# Building a Binder for a WGR Domain, One Change at a Time

The target is a WGR domain-containing protein, from a family named after a conserved tryptophan-glycine-arginine motif. The binder is a 93-residue minibinder. Structures and outcomes alike are computed, not measured: each effect below is read from how a structure prediction model scores the interface.

Target sequence: MRKHYHGTLLDGTRRIIANALIRVYLANSIKLARIYSEKYNLKSVWGARTKTDEGGSFGFFIETDDYRNKEQAFKVESFKRGFVNMVADEINI

Starting binder sequence: MSISEMLDEFAKQMKEAVDAGNPIKFYLIYTDMHIYVSEEGDKLEEELRKSGKIGEFEEKFVKLHNKMMDKTRKVREEFKKKFPEEAKNAGLN

In the starting model, two binder helices do most of the work. Helix 2 runs past the target's F79, K80 and R81, with Y27 near N85 at one end and D42 and E45 near R49 at the other. Helix 3 lies over the target's I30, L32, R34 and W46. The surface is mixed: greasy and aromatic side chains sit among many positive charges.

Each trial changes the parent sequence, meaning the best design so far. A change is carried forward only if the predicted result is better.

## Trial 1: T31D

Q: T31 sits on the binder's helix 2 and packs against the target's F79. Is predicted binding preserved, improved, or reduced following T31D?

A: Reduced, so the parent sequence stays as it was. D31 still packs on F79, and the binder's E58 gains a hydrogen bond to S44. A likely reason is that a negative charge gains little from lying against an aromatic ring.

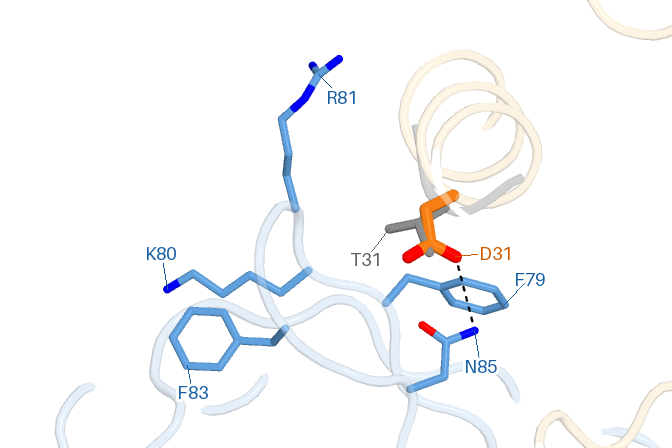
T31D on the binder, with the target's F79, K80, R81, F83 and N85; the old side chain is gray, the new one orange and the target's residues blue. Each close-up shows one of several predicted models, with close polar atoms joined by dashes; the text counts only contacts that most of the models share.

## Trial 2: D32N

Q: One position along helix 2, D32 forms a salt bridge with the target's R81. If D32N were made, would you expect a stronger or a weaker binder?

A: Neither; the prediction is comparable to before, and the parent sequence is unchanged. N32 has no charge but makes a hydrogen bond to R81. That polar contact may make up for the lost salt bridge.

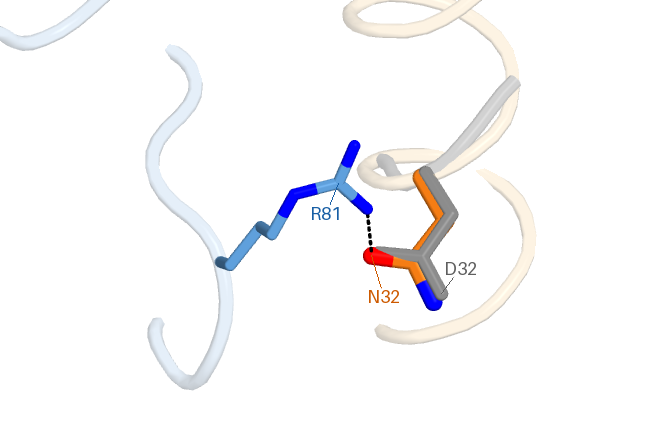
D32N on the binder, with the target's R81.

## Trial 3: F61Y

Q: F61, on helix 3, packs against the target's L32, W46 and R49. Does F61Y leave the predicted affinity of the binder intact?

A: Yes, it is about the same, and the parent sequence stays. Y61 packs on L32, G47 and R49 and adds a hydrogen bond to R23. Tyrosine keeps the aromatic ring, which probably explains why so little changes.

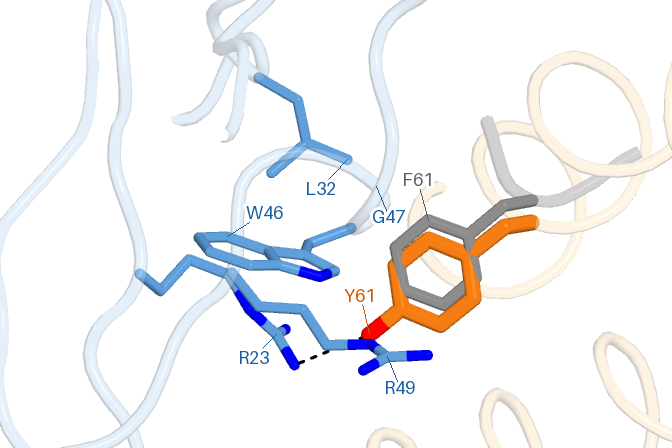
F61Y on the binder, with the target's R23, L32, W46, G47 and R49.

## Trial 4: I35K

Q: I35 is on helix 2, where it packs against the target's K80 and R81. Is this a worse binder after I35K than the parent sequence is?

A: Yes, it is predicted to bind far worse, and the change is dropped. K35 loses both contacts and makes only marginal contact with L21. Lysine brings a positive charge to a spot beside two others, so repulsion is a reasonable inference.

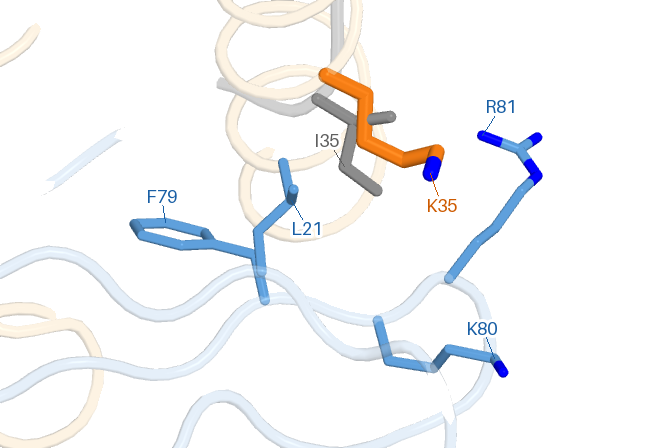
I35K on the binder, with the target's L21, F79, K80 and R81.

## Trial 5: H34R and E58T

Q: Two changes come together. H34, on helix 2, packs on the target's F79. E58, on helix 3, forms a salt bridge with R34 and both packs on and hydrogen-bonds to W46. If H34R and E58T were adopted, would they be worth keeping for binding?

A: No, predicted binding declines sharply, and the parent sequence remains. The model no longer places the binder with any confidence, so there are no new contacts to interpret. Nor can the loss be assigned to either change alone.

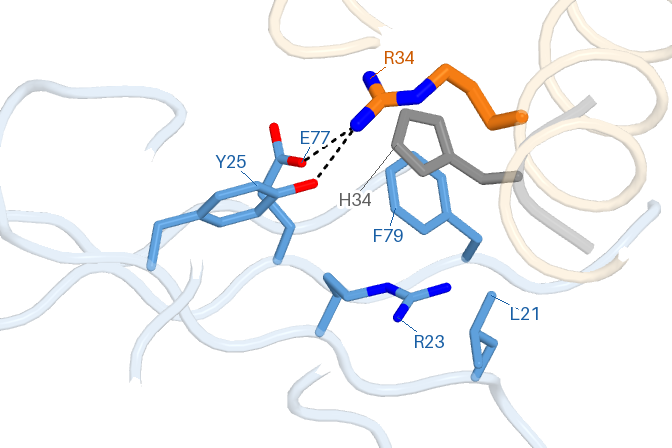
H34R on the binder, with the target's L21, R23, Y25, E77 and F79.

## Trial 6: E58I and R76H

Q: E58 is changed again, now alongside R76, another helix 3 residue, which just brushes the target's I30. Is predicted binding preserved, improved, or reduced following E58I and R76H?

A: Preserved, with no update to the parent sequence. I58 gives up the salt bridge and the W46 contacts but packs on R34, while H76 has no steady contact. Elsewhere, the binder's Y30 gains a hydrogen bond to E77, and N93 gains one to K75. These new contacts may offset what E58 gave up.

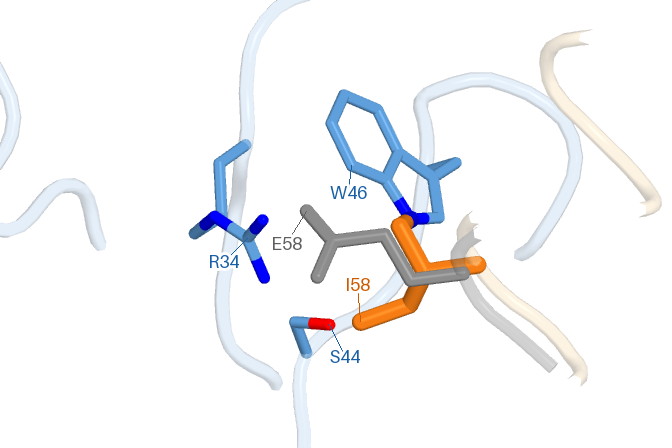
E58I on the binder, with the target's R34, S44 and W46.

## Trial 7: T31E and F57D

Q: T31 packs on the target's F79 from helix 2, and F57 packs on R49 from helix 3. If T31E and F57D were made together, would the predicted binder be stronger or weaker?

A: Weaker, so neither change is kept. E31 still packs on F79, D57 now packs on W46, and the binder's F61 picks up G47. Both changes put an acid where the parent has none, and at F57 an aromatic ring is lost as well. The pair cannot show which matters more.

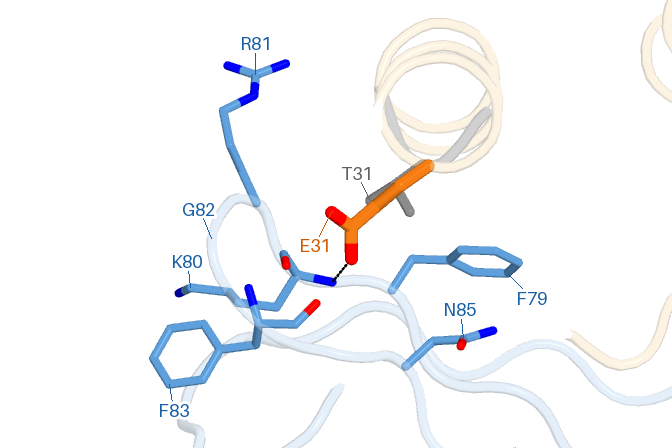
T31E on the binder, with the target's F79, K80, R81, G82, F83 and N85.

## Trial 8: E45M

Q: E45 sits toward the far end of helix 2 and forms a salt bridge with the target's R49. Does E45M leave the predicted affinity intact?

A: No, affinity is predicted to increase, and E45M joins the parent sequence. M45 has only a glancing contact with R49 in place of the salt bridge. The contacts do not explain the gain.

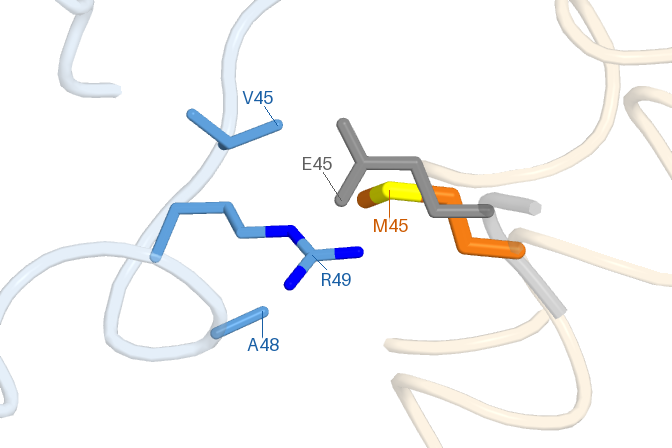
E45M on the binder, with the target's V45, A48 and R49.

## Trial 9: I35L and S38K

Q: In the new parent, I35 packs on the target's F79, K80 and R81, and S38, one turn further along helix 2, packs on L21. Is this a worse binder after I35L and S38K than the parent sequence is?

A: Yes, it is predicted to bind far worse, and both changes are dropped. The model finds no reliable placement for the binder, so neither new side chain has contacts to read. The damage could come from either change or from both.

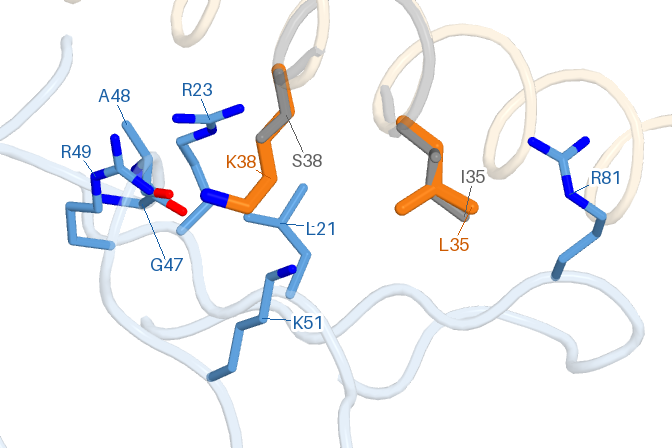
I35L and S38K on the binder, laid onto the earlier design's pose, with the target's L21, R23, G47, A48, R49, K51 and R81.

## Trial 10: H65K

Q: H65, on helix 3, packs on the target's Y25 and L32, and its side chain hydrogen-bonds to the backbone of I30. If H65K were adopted, would it be worth keeping for binding?

A: No, predicted binding falls drastically, and the parent sequence stays. Again the binder has no trustworthy placement. Lysine lacks histidine's aromatic ring and carries a full positive charge, which probably makes it a poor replacement beside Y25 and L32.

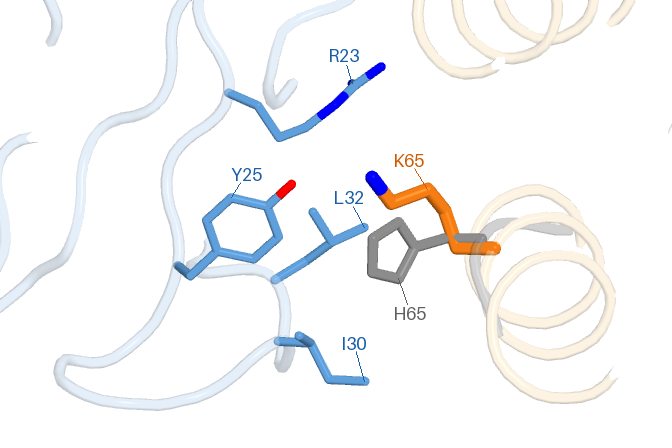
H65K on the binder, laid onto the earlier design's pose, with the target's R23, Y25, I30 and L32.

## Trial 11: H34L

Q: H34 packs on the target's F79 from the middle of helix 2. Is predicted binding preserved, improved, or reduced following H34L?

A: Reduced, and H34 remains. L34 still packs on F79, but neighbors shift: the binder's L28 loses F83, Y30 loses F79, and T31 trades its hydrogen bond to the F83 backbone for one to N85. The backbone of S38 gains a hydrogen bond to R49, and F61 gains G47. The likeliest clue is the loss of packing nearby, not at position 34 itself.

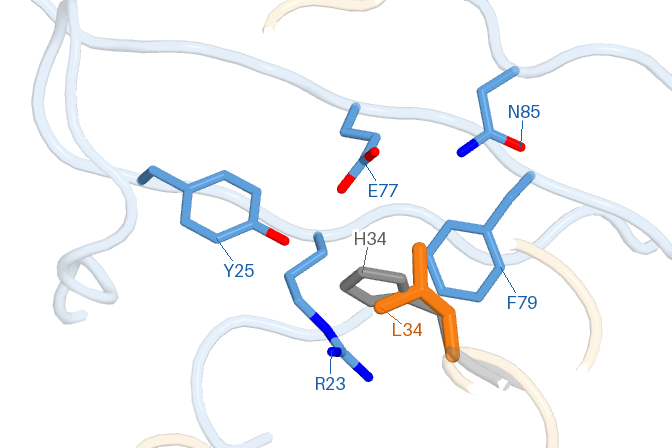
H34L on the binder, with the target's R23, Y25, E77, F79 and N85.

## Trial 12: M69K

Q: M69 lies further along helix 3 and packs on the target's I30. If M69K were made, would you expect a stronger or a weaker binder?

A: Weaker, by prediction, so M69 stays. K69 still packs on I30. S38 gains a hydrogen bond to R49 and F61 gains G47, while L28 loses F83 and N93 loses its hydrogen bond to the backbone of N28. A charged side chain probably suits nonpolar I30 less well than methionine does.

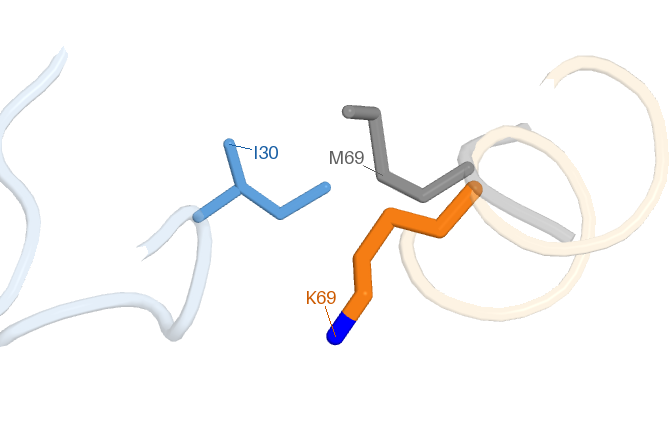
M69K on the binder, with the target's I30.

## Trial 13: Y27L

Q: Y27, near the start of helix 2, packs on the target's V84 and N85. Does Y27L leave the predicted affinity intact?

A: No, affinity is predicted to increase, and Y27L joins the parent sequence. L27 keeps V84 and lets go of N85. I24 and L28 now pack on V84 too, and the backbone of A90 hydrogen-bonds to N85, though N93 loses its hydrogen bond to D89. A nonpolar cluster around V84 is the likely benefit.

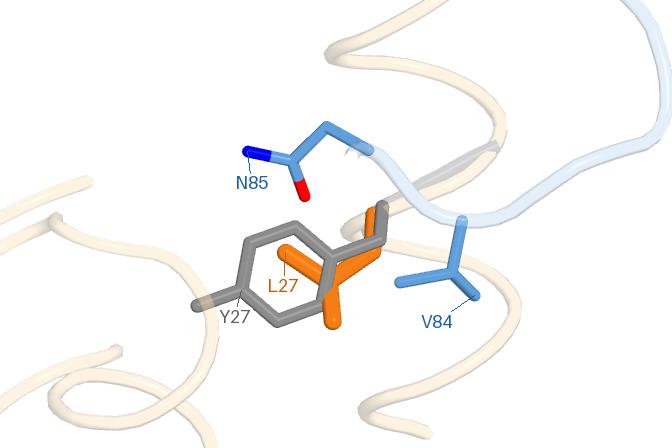
Y27L on the binder, with the target's V84 and N85.

## Trial 14: H34V and S38D

Q: Both residues are on helix 2: H34 packs on the target's F79, and S38 packs on L21. Is this a worse binder after H34V and S38D than the parent sequence is?

A: No, it is predicted to bind better, and both changes are carried forward. V34 packs on R23 as well as F79. D38 keeps L21 and adds a salt bridge with R49, a natural match of opposite charges. Y30 loses N85 and H65 loses Y25. The two changes share the credit.

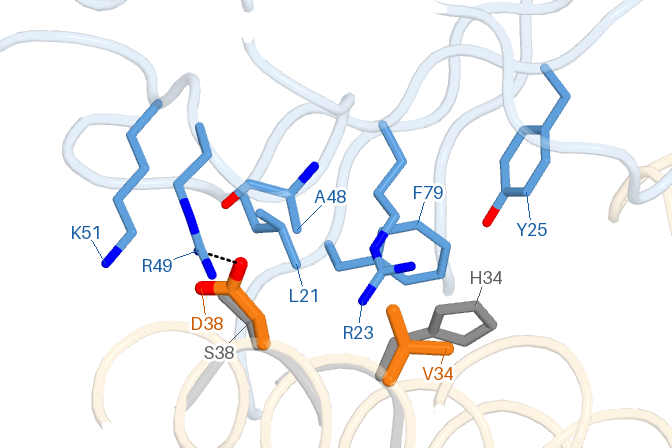
H34V and S38D on the binder, with the target's L21, R23, Y25, A48, R49, K51 and F79.

## Trial 15: V34Y

Q: V34 now packs on the target's R23 and F79. If V34Y were adopted, would it be worth keeping for binding?

A: No, predicted binding declines with it, and V34 stays. Y34 keeps both contacts and adds a hydrogen bond to Y25, but the binder's I35 loses F79 and E39 loses its salt bridge with R81. Tyrosine's greater bulk may be what disturbs these neighbors.

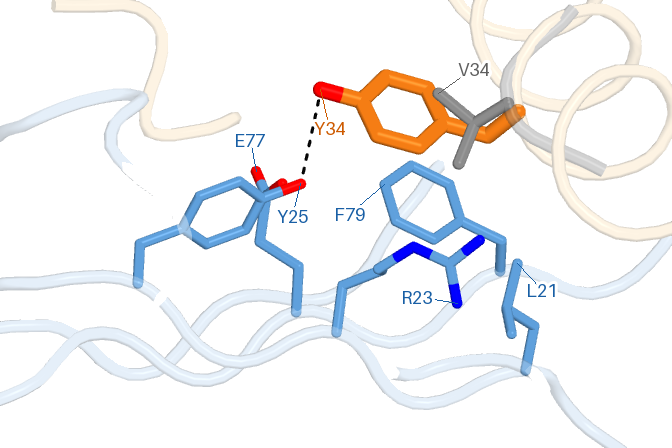
V34Y on the binder, with the target's L21, R23, Y25, E77 and F79.

## Trial 16: L28Y and E58W

Q: L28, on helix 2, packs on the target's G82, F83 and V84, and E58, on helix 3, forms a salt bridge with R34. Is predicted binding preserved, improved, or reduced following L28Y and E58W?

A: Preserved, so the parent sequence does not change. Y28 keeps all three contacts, though T31 loses its hydrogen bond to the F83 backbone. W58 swaps the salt bridge for packing on L32, A33, R34, G47 and A48, a broad contact that may balance the loss.

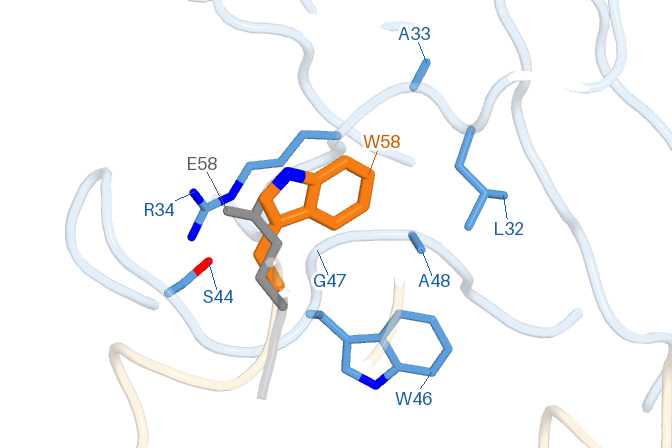
E58W on the binder, with the target's L32, A33, R34, S44, W46, G47 and A48.

## Trial 17: M69F

Q: M69 packs on the target's I30. If M69F were made, would you expect a stronger or a weaker binder?

A: Neither; it is predicted to be comparable, and M69 stays. F69 also packs on I30, and H65 regains Y25. Both side chains are nonpolar, which fits the small effect.

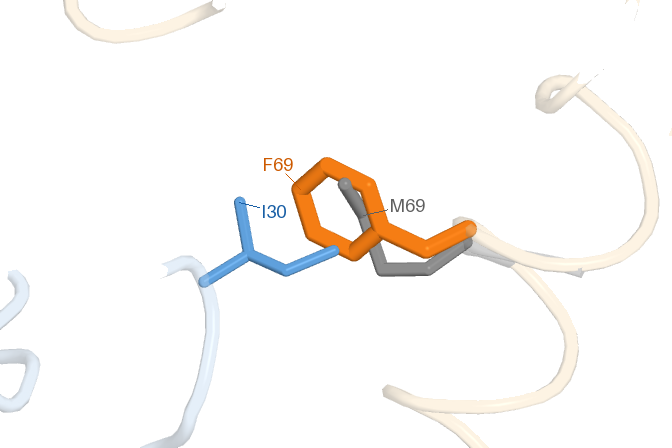
M69F on the binder, with the target's I30.

## The final design

The best design is the parent sequence left by trial 14, carrying Y27L, H34V, S38D and E45M. It is predicted to bind far better than the starting design.

Final binder sequence: MSISEMLDEFAKQMKEAVDAGNPIKFLLIYTDMVIYVDEEGDKLMEELRKSGKIGEFEEKFVKLHNKMMDKTRKVREEFKKKFPEEAKNAGLN

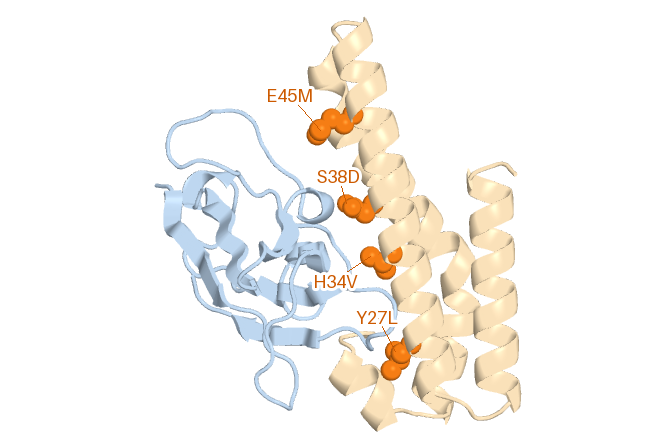
The whole final complex, with the target pale blue, the binder pale orange, and the side chains that differ from the start shown as orange spheres.

## What this target wants from a binder

The predictions favor a helix 2 with a nonpolar face. Around the target's V84, leucine at 27 is preferred to tyrosine, with I24 and L28 close by. I35 belongs beside F79, K80 and R81; lysine there is strongly disfavored, and leucine was tried only together with S38K. At 34, valine is preferred to tyrosine, while leucine did worse than the original histidine, so shape seems to matter as well as greasiness. At 31, threonine looks better than an acid, though glutamate was tested only alongside F57D.

Acids appear most useful where they meet the target's arginines: D38 and D42 at R49, and D32 and E39 at R81. The rule is loose. Asparagine serves about as well at 32, E45M helps despite losing a salt bridge, and isoleucine or tryptophan at 58 holds steady in paired changes.

On helix 3, the predictions favor an aromatic residue at 61, histidine at 65, and a nonpolar residue at 69, where methionine and phenylalanine are equivalent. Lysine is the side chain to avoid on this surface: it hurts at 35, 65 and 69, and the pair containing S38K fails badly too.